The target in this talk was CopZ from *Arachnia propionica*, a copper chaperone, one of the small proteins that carry copper ions inside cells; the sequence used may be a single domain of it. The binder was a minibinder of 78 residues, and it went through a series of rounds, each trying one or more mutations on the running best. No measured affinity stands behind anything I say about binding: the structures and the outcomes alike were computed.

Here is the target sequence: MKTDYAVAGMTCGHCASHVTEEIQTIKGVKSVSVDWESGRMVIESDEKIPFDAVVEAVAEAGDYTVKEA

And here is the starting binder: SEAERIFRRLAAAEDEHQVRRGFAELIQLGVSDREYTILRRYLRETLAAIRRLPREGRPGEIPRVNRALIEEMRAELA

Here is the predicted structure of the unmutated complex.
């Protein structure tokens, strides 16, 4: 399944790279796509990733916030 | 083994990017919930230790920090 998120605060491709790397450390994430210009993030997984895990990963990547889209 | 190659790469990591990638690779090998909890904790500890290093010497000190924490982590995973 693919789940859409909105990430606010990213200003460059390095920001998206950090978010991508943190999301990839979550157990169960098969792939992740981050577009820093739109703020769109899509996570592919067999089961929905707990939203609090996504929030934690985004906060670890930097001064960003995330909502489910 | 693939895990041993990743452990060696983590020990040689020179920045936070390489650290995150190494931990992600370990987790993606397929880990139990117990192993995942341990790996998440050591990921946080390693990043925190790197962030406490002086900026001027940080890249040179990161492999030293990593080796110590990786040794502890491997013992706990066993």

In the starting model, the binder laid helices 2 and 3 against two target helices and the loop that runs from Ile26 to Val29. That surface had two characters. One part was acidic, with Glu21, Glu22, Glu56 and Glu60 of the target. The other was the stretch around Gln24, Thr25 and Lys27, where side chains and exposed backbone were both within reach.

On binder helix 2, His17 hydrogen-bonded to Glu21, Arg20 formed a salt bridge with Glu22, Ala24 rested on Gln24 and Thr25, Ile27 covered Thr25 and Lys27, and Gln28 hydrogen-bonded to the backbone of Gln24. In the loop that followed, the backbone of Val31 hydrogen-bonded to Lys27. On helix 3, Asp33 formed a salt bridge with Lys27, Tyr36 packed on Ile26 and Lys27 and hydrogen-bonded to the backbone of Lys27, Arg40 hydrogen-bonded to Thr25, and Leu43 packed on Thr25. Farther along, Arg44 paired with Glu56 and Arg51 with Glu60.

Round one was Q28H, near the end of binder helix 2. The grip of the Q28H variant on the target was predicted to tighten, and it became the running best. Gln28 had hydrogen-bonded to the backbone of target Gln24; His28 did so to the backbone of target Val29 instead. Both side chains are polar and can make such a bond, so the contacts showed a change of partner but not why the new one scored as an improvement.

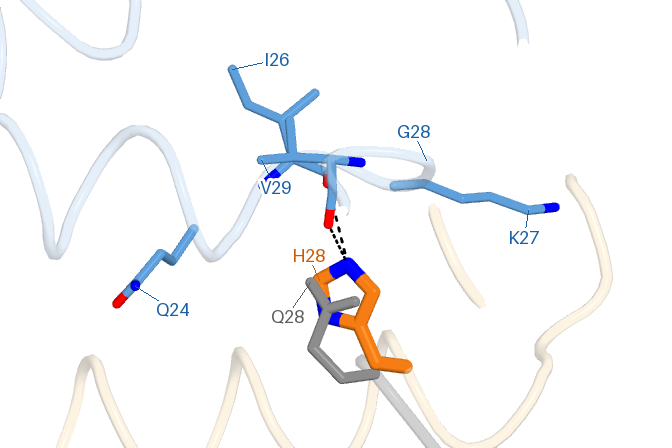
Close-up of Q28H, with the old side chain gray, the new one orange, and target residues Gln24, Ile26, Lys27, Gly28 and Val29 blue. Only one of the repeated predictions is pictured each time, with dashes for its possible hydrogen bonds; the description keeps to bonds found in a majority of the models.

Round two was A24T, in the middle of helix 2. With A24T, the binder was predicted to bind the target far less avidly, so the running best stayed as it was. Ala24 had sat against target Gln24 and Thr25. With threonine there, the model no longer placed the binder with confidence, so there were no new contacts to read. Threonine is bulkier and more polar than alanine, and my inference is that this spot had little tolerance for the change.

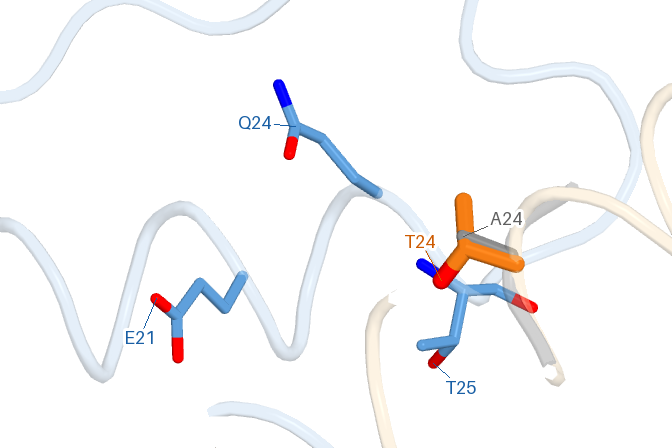
Close-up of A24T, the variant laid onto the earlier design's pose, with target residues Glu21, Gln24 and Thr25.

Round three paired two mutations, I27T/Y36I, one on helix 2 and one on helix 3. Bottom line on I27T/Y36I: much poorer predicted binding, and the pair was dropped. Ile27 had packed on target Thr25 and Lys27, while Tyr36 had packed on Lys27 and hydrogen-bonded to its backbone. The variant had no trustworthy pose. Threonine offers less greasy surface than isoleucine, and isoleucine cannot make tyrosine's hydrogen bond; either loss could have mattered, and the round could not separate them.

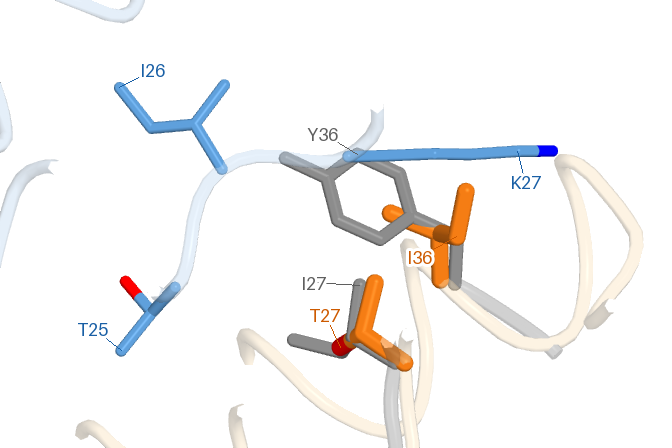
Close-up of Y36I and I27T, the variant laid onto the earlier design's pose, with target residues Thr25, Ile26 and Lys27.

Round four was A24S/L47F. The grip of the A24S/L47F variant on the target was predicted to loosen drastically, and the running best was kept. Ala24 was the same small contact against Gln24 and Thr25, while Leu47, on helix 3, only brushed target Glu22 and Glu60. Again the model gave no reliable placement. Serine adds just a hydroxyl to alanine, whereas phenylalanine is much larger than leucine, so the blame could lie with either one or with both.

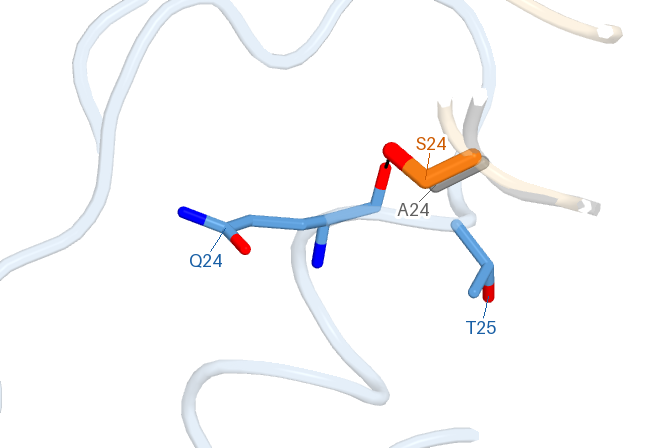
Close-up of A24S, with target residues Gln24 and Thr25.

Round five was H17Y, toward the start of helix 2. With H17Y, the binder was predicted to bind the target about as well as before, and the running best did not change. His17 had packed on target Glu21 and hydrogen-bonded to it. Tyr17 kept the packing but lost that bond, while His28 elsewhere gained one to the backbone of target Gly28. Both side chains are aromatic rings, which probably explains why the packing survived.

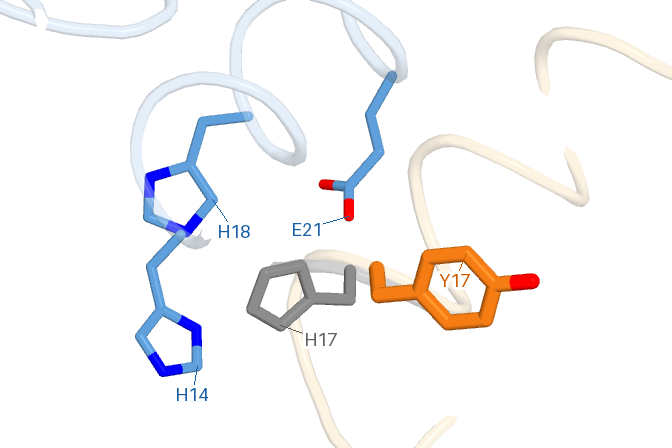
Close-up of H17Y, with target residues His14, His18 and Glu21.

Round six was H28R/L47K. Bottom line on H28R/L47K: poorer predicted binding, so neither mutation was carried forward. Lys47 did gain salt bridges with target Glu22 and Glu60. But Arg28 held no steady contact where His28 had bonded to the backbone of Val29, and two neighbors lost partners: Arg40 let go of Glu56, and Arg44 let go of Glu22 and its packing on Glu60. My inference is that the new lysine competed with existing positive charges for the same glutamates.

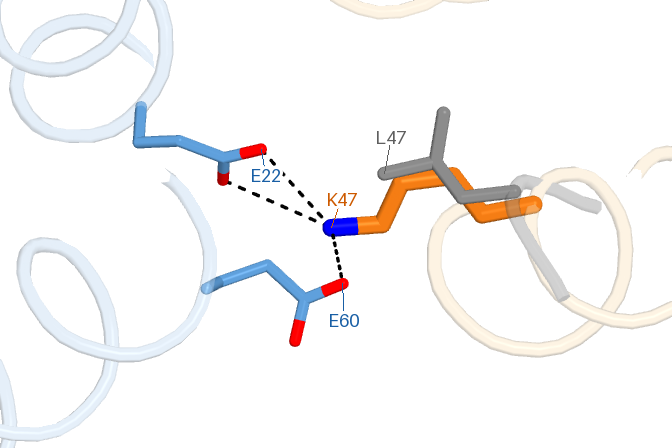
Close-up of L47K, with target residues Glu22 and Glu60.

Round seven was R20L/I27Y, both on helix 2. The grip of the R20L/I27Y variant on the target was predicted to loosen severely, and the running best stood. Arg20 had been packing on target Glu21 and Glu22 and forming salt bridges with both; Ile27 had been covering Thr25 and Lys27. The variant's pose could not be trusted. Leucine has no charge to offer two glutamates, a likely part of the problem, though the tyrosine at 27 was changed at the same time.

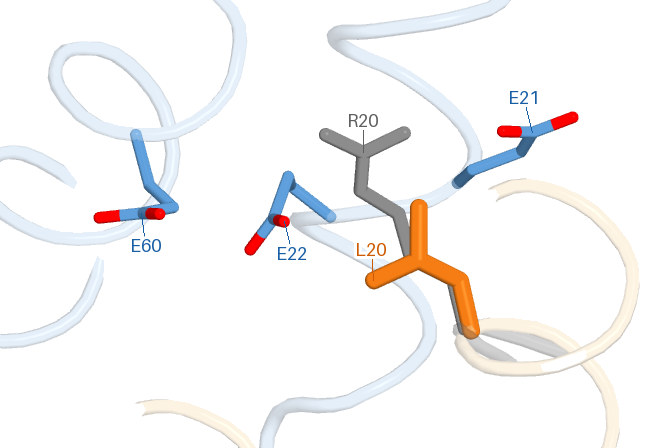
Close-up of R20L, the variant laid onto the earlier design's pose, with target residues Glu21, Glu22 and Glu60.

Round eight was R51Y, toward the far end of helix 3. With R51Y, the binder was predicted to bind the target far less avidly, and the running best was retained. Arg51 had formed a salt bridge with target Glu60. Tyrosine is neutral and cannot replace it, which may be why the model lost confidence in the whole arrangement.

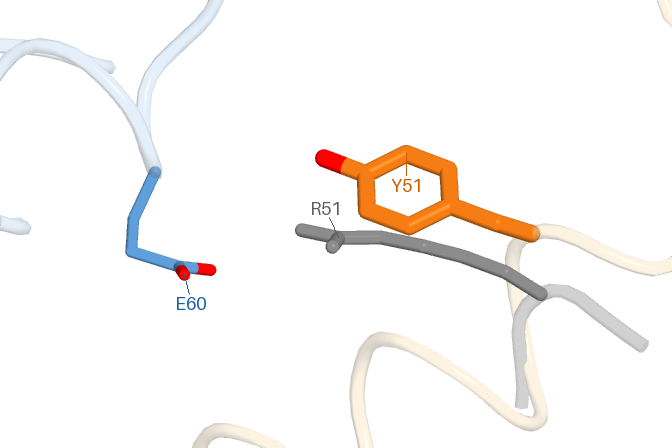
Close-up of R51Y, with target residue Glu60.

Round nine was R20K/R51H. Bottom line on R20K/R51H: poorer predicted binding, and the running best held its place. Lys20 kept its salt bridge with target Glu22 but gave up Glu21. His51 made no steady contact, so the bond to Glu60 was gone, as was Arg40's salt bridge with Glu56. His28 picked up a hydrogen bond to the backbone of Gln24. Fewer charge pairs with the glutamates would fit the decline, but the two mutations could not be told apart.

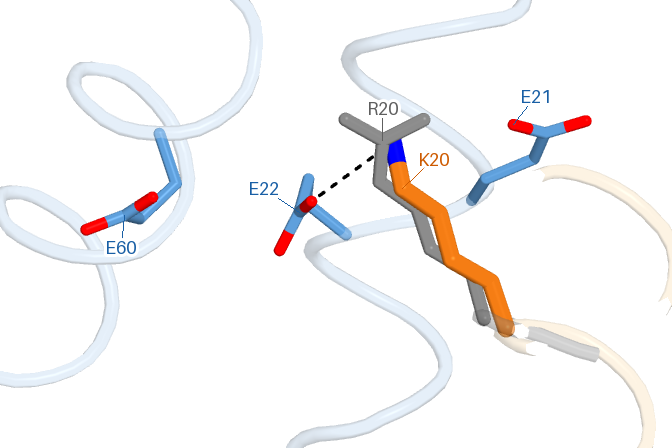
Close-up of R20K, with target residues Glu21, Glu22 and Glu60.

Round ten was L43I, on helix 3. The grip of the L43I variant on the target was predicted to loosen, and the mutation was not kept. Leu43 had packed on target Thr25, and Ile43 still did. What disappeared was Arg40's salt bridge with Glu56. The two side chains are equally greasy and equal in size but differently branched, so shape may have been the issue.

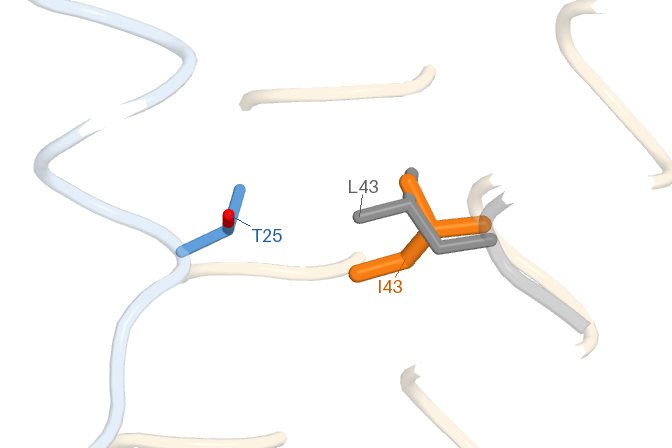
Close-up of L43I, with target residue Thr25.

Round eleven was P54R, near the end of helix 3 and away from the target. With P54R, the binder was predicted to bind the target more avidly, and this variant became the running best, now carrying Q28H and P54R. Neither Pro54 nor Arg54 had a steady target contact, so the contacts did not explain the gain.

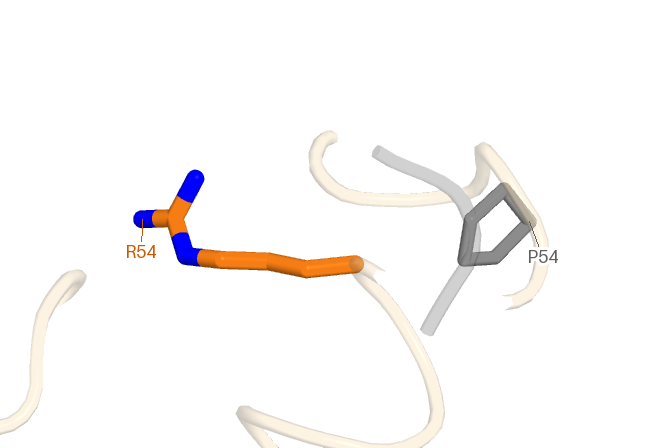
Close-up of P54R, where no target residue is close enough to be drawn.

Round twelve was A24Y/S32D. Bottom line on A24Y/S32D: much poorer predicted binding, and the running best was unchanged. Ala24 was still the small contact on Gln24 and Thr25, and Ser32, in the loop after helix 2, only grazed target Lys27. The variant had no dependable pose. Tyrosine is far larger than alanine, so crowding at 24 is a fair suspicion, though the aspartate came along with it.

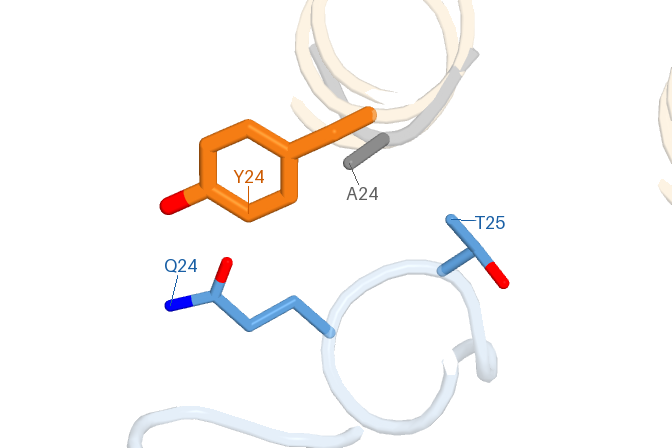
Close-up of A24Y, with target residues Gln24 and Thr25.

Round thirteen was R20H, on its own. The grip of the R20H variant on the target was predicted to loosen greatly, so Arg20 stayed. His20 still packed on target Glu21 and Glu22 but had only a hydrogen bond to Glu22 in place of the salt bridges. His17 lost its packing on Glu21, and Arg51 lost its salt bridge with Glu60. Histidine is shorter than arginine and often uncharged, which probably made it a weak partner for two acids.

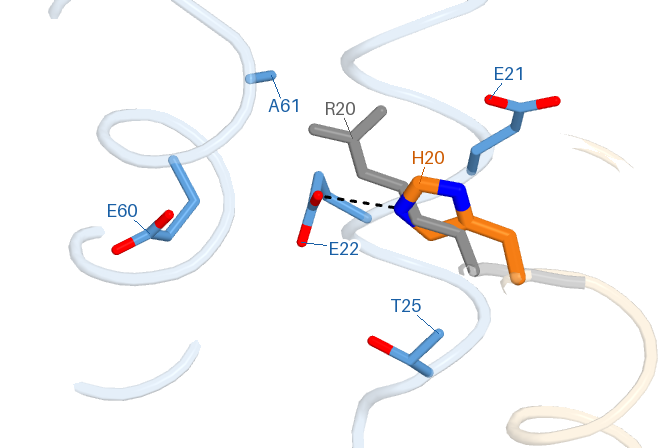
Close-up of R20H, with target residues Glu21, Glu22, Thr25, Glu60 and Ala61.

Round fourteen was R20S/R51N. With R20S/R51N, the binder was predicted to bind the target far less avidly, and the running best remained. Arg20's salt bridges with Glu21 and Glu22 and Arg51's with Glu60 were all at stake. Serine and asparagine are both short and neutral, so neither could restore a charge pair, and no confident placement came back.

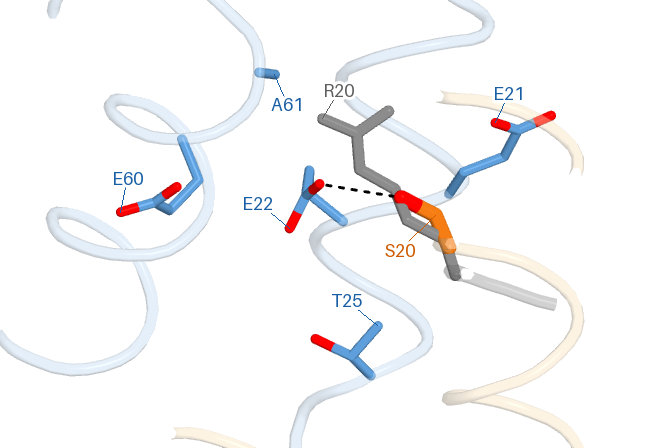
Close-up of R20S, with target residues Glu21, Glu22, Thr25, Glu60 and Ala61.

Round fifteen was A11E/P63A, on helices 1 and 4. Bottom line on A11E/P63A: improved predicted binding, and both mutations joined the running best. Neither position touched the target steadily before or after. The contacts were silent on the reason, and the round did not show which mutation mattered.

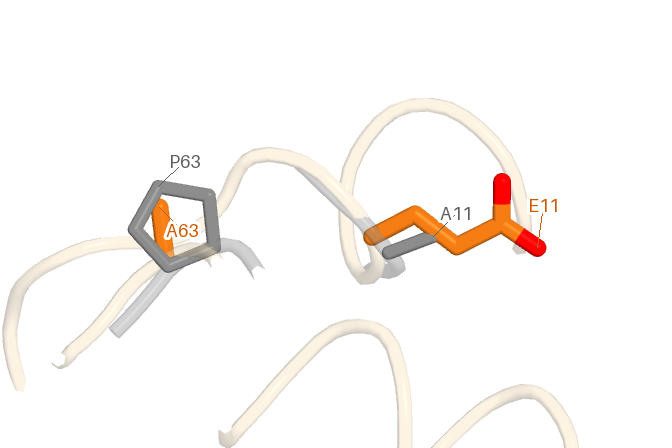
Close-up of A11E and P63A, where no target residue is close enough to be drawn.

Round sixteen was R20L, this time without a partner. The grip of the R20L variant on the target was predicted to loosen dramatically, and the running best was kept. The binder shifted in its pose, and Leu20 was left only skimming target His18, Glu22, Glu60 and Ala61. His28 lost its hydrogen bond to the backbone of Ile26, and Arg40 and Arg44 both lost Glu56. So leucine at 20 was costly by itself, plausibly because it cannot answer the glutamates' charge.

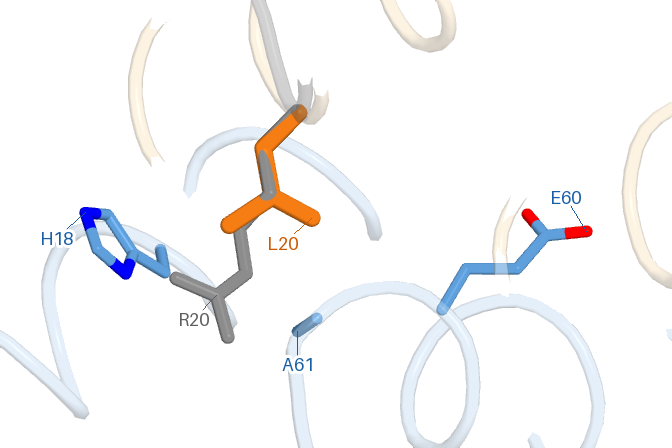
Close-up of R20L, the old binder laid onto the new pose, with target residues His18, Glu60 and Ala61.

Round seventeen was H28K. With H28K, the binder was predicted to bind the target about as well as before, and the running best kept its histidine. His28 had hydrogen-bonded to the backbone of target Ile26 and Val29; Lys28 merely hovered near Gln24, Val29 and Lys30. Those bonds vanished at no clear predicted cost, which the contacts did not explain.

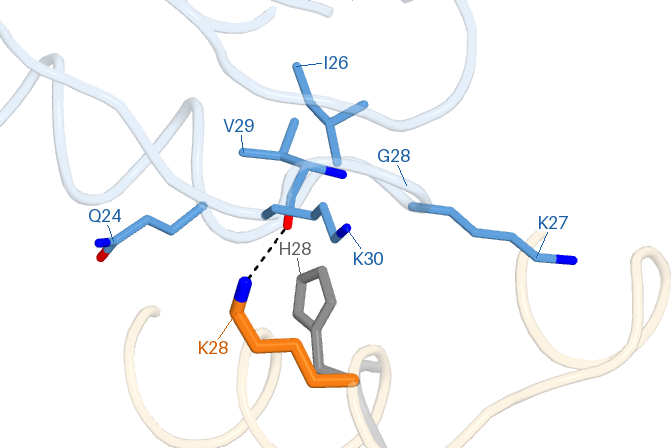
Close-up of H28K, with target residues Gln24, Ile26, Lys27, Gly28, Val29 and Lys30.

Round eighteen was H28K/R41K, the same lysine plus a change on helix 3. Bottom line on H28K/R41K: predicted binding essentially unaffected, and the running best stayed put. Lys28 again lost the backbone bonds of His28. Residue 41 had no steady target contact as arginine or as lysine, and swapping one positive side chain for another there made no visible difference.

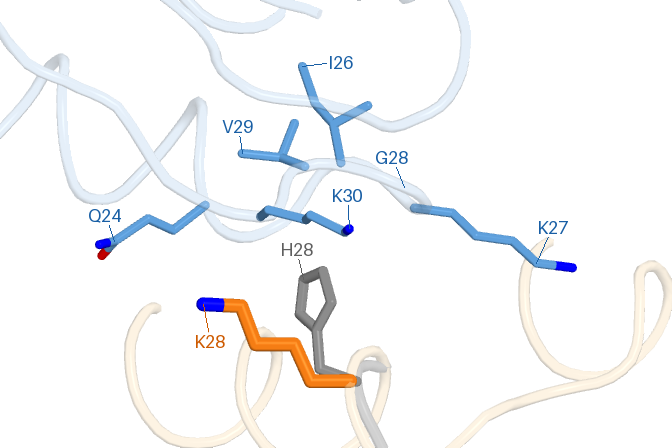
Close-up of H28K, with target residues Gln24, Ile26, Lys27, Gly28, Val29 and Lys30.

That closed the series. The overall best was the design from round fifteen, carrying A11E, Q28H, P54R and P63A, and it was predicted to bind far better than the start. In its confident model, Arg20 paired with Glu21 and Glu22, Arg40 with Glu56, Arg44 with Glu22, Glu56 and Glu60, and Arg51 with Glu60.

The best design's sequence: SEAERIFRRLEAAEDEHQVRRGFAELIHLGVSDREYTILRRYLRETLAAIRRLRREGRPGEIARVNRALIEEMRAELA

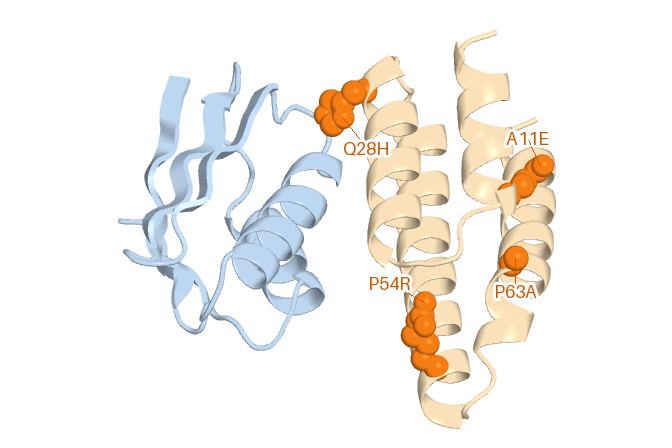
The whole final complex, target pale blue and binder pale orange, with the side chains that differ from the start shown as orange spheres.

So what did this target want from a binder, as far as the predictions went? Above all, they favored positive charge facing its glutamates. Arginine was the best side chain tried at 20: leucine and histidine each failed badly alone, serine failed in company, and lysine was tested only alongside R51H, in a milder loss. Arginine was also favored at 51, where tyrosine alone was very costly. Arg40 and Arg44 were never mutated, but their salt bridges often went missing in weaker variants. More charge was not automatically better, as L47K showed, though H28R came with it.

Around Thr25 and Lys27, the predictions favored a small alanine at 24. Threonine alone did great harm there, and serine and tyrosine did no better in combinations. They favored leucine over isoleucine at 43. Ile27 and Tyr36 looked worth keeping, but they were only ever changed together or with another mutation, so that advice is tentative. Asp33 and the backbone of Val31, both untested, held Lys27 in the final model.

Two positions were forgiving: 17 accepted histidine or tyrosine, and 28 accepted histidine or lysine, with histidine ahead of the original glutamine. And P54R, along with the A11E/P63A pair, was a reminder that predicted gains could come from residues that never touched the target, for reasons the contacts did not reveal. What the predictions warned against was neutral side chains in place of Arg20 or Arg51, and anything larger or more polar than alanine at 24.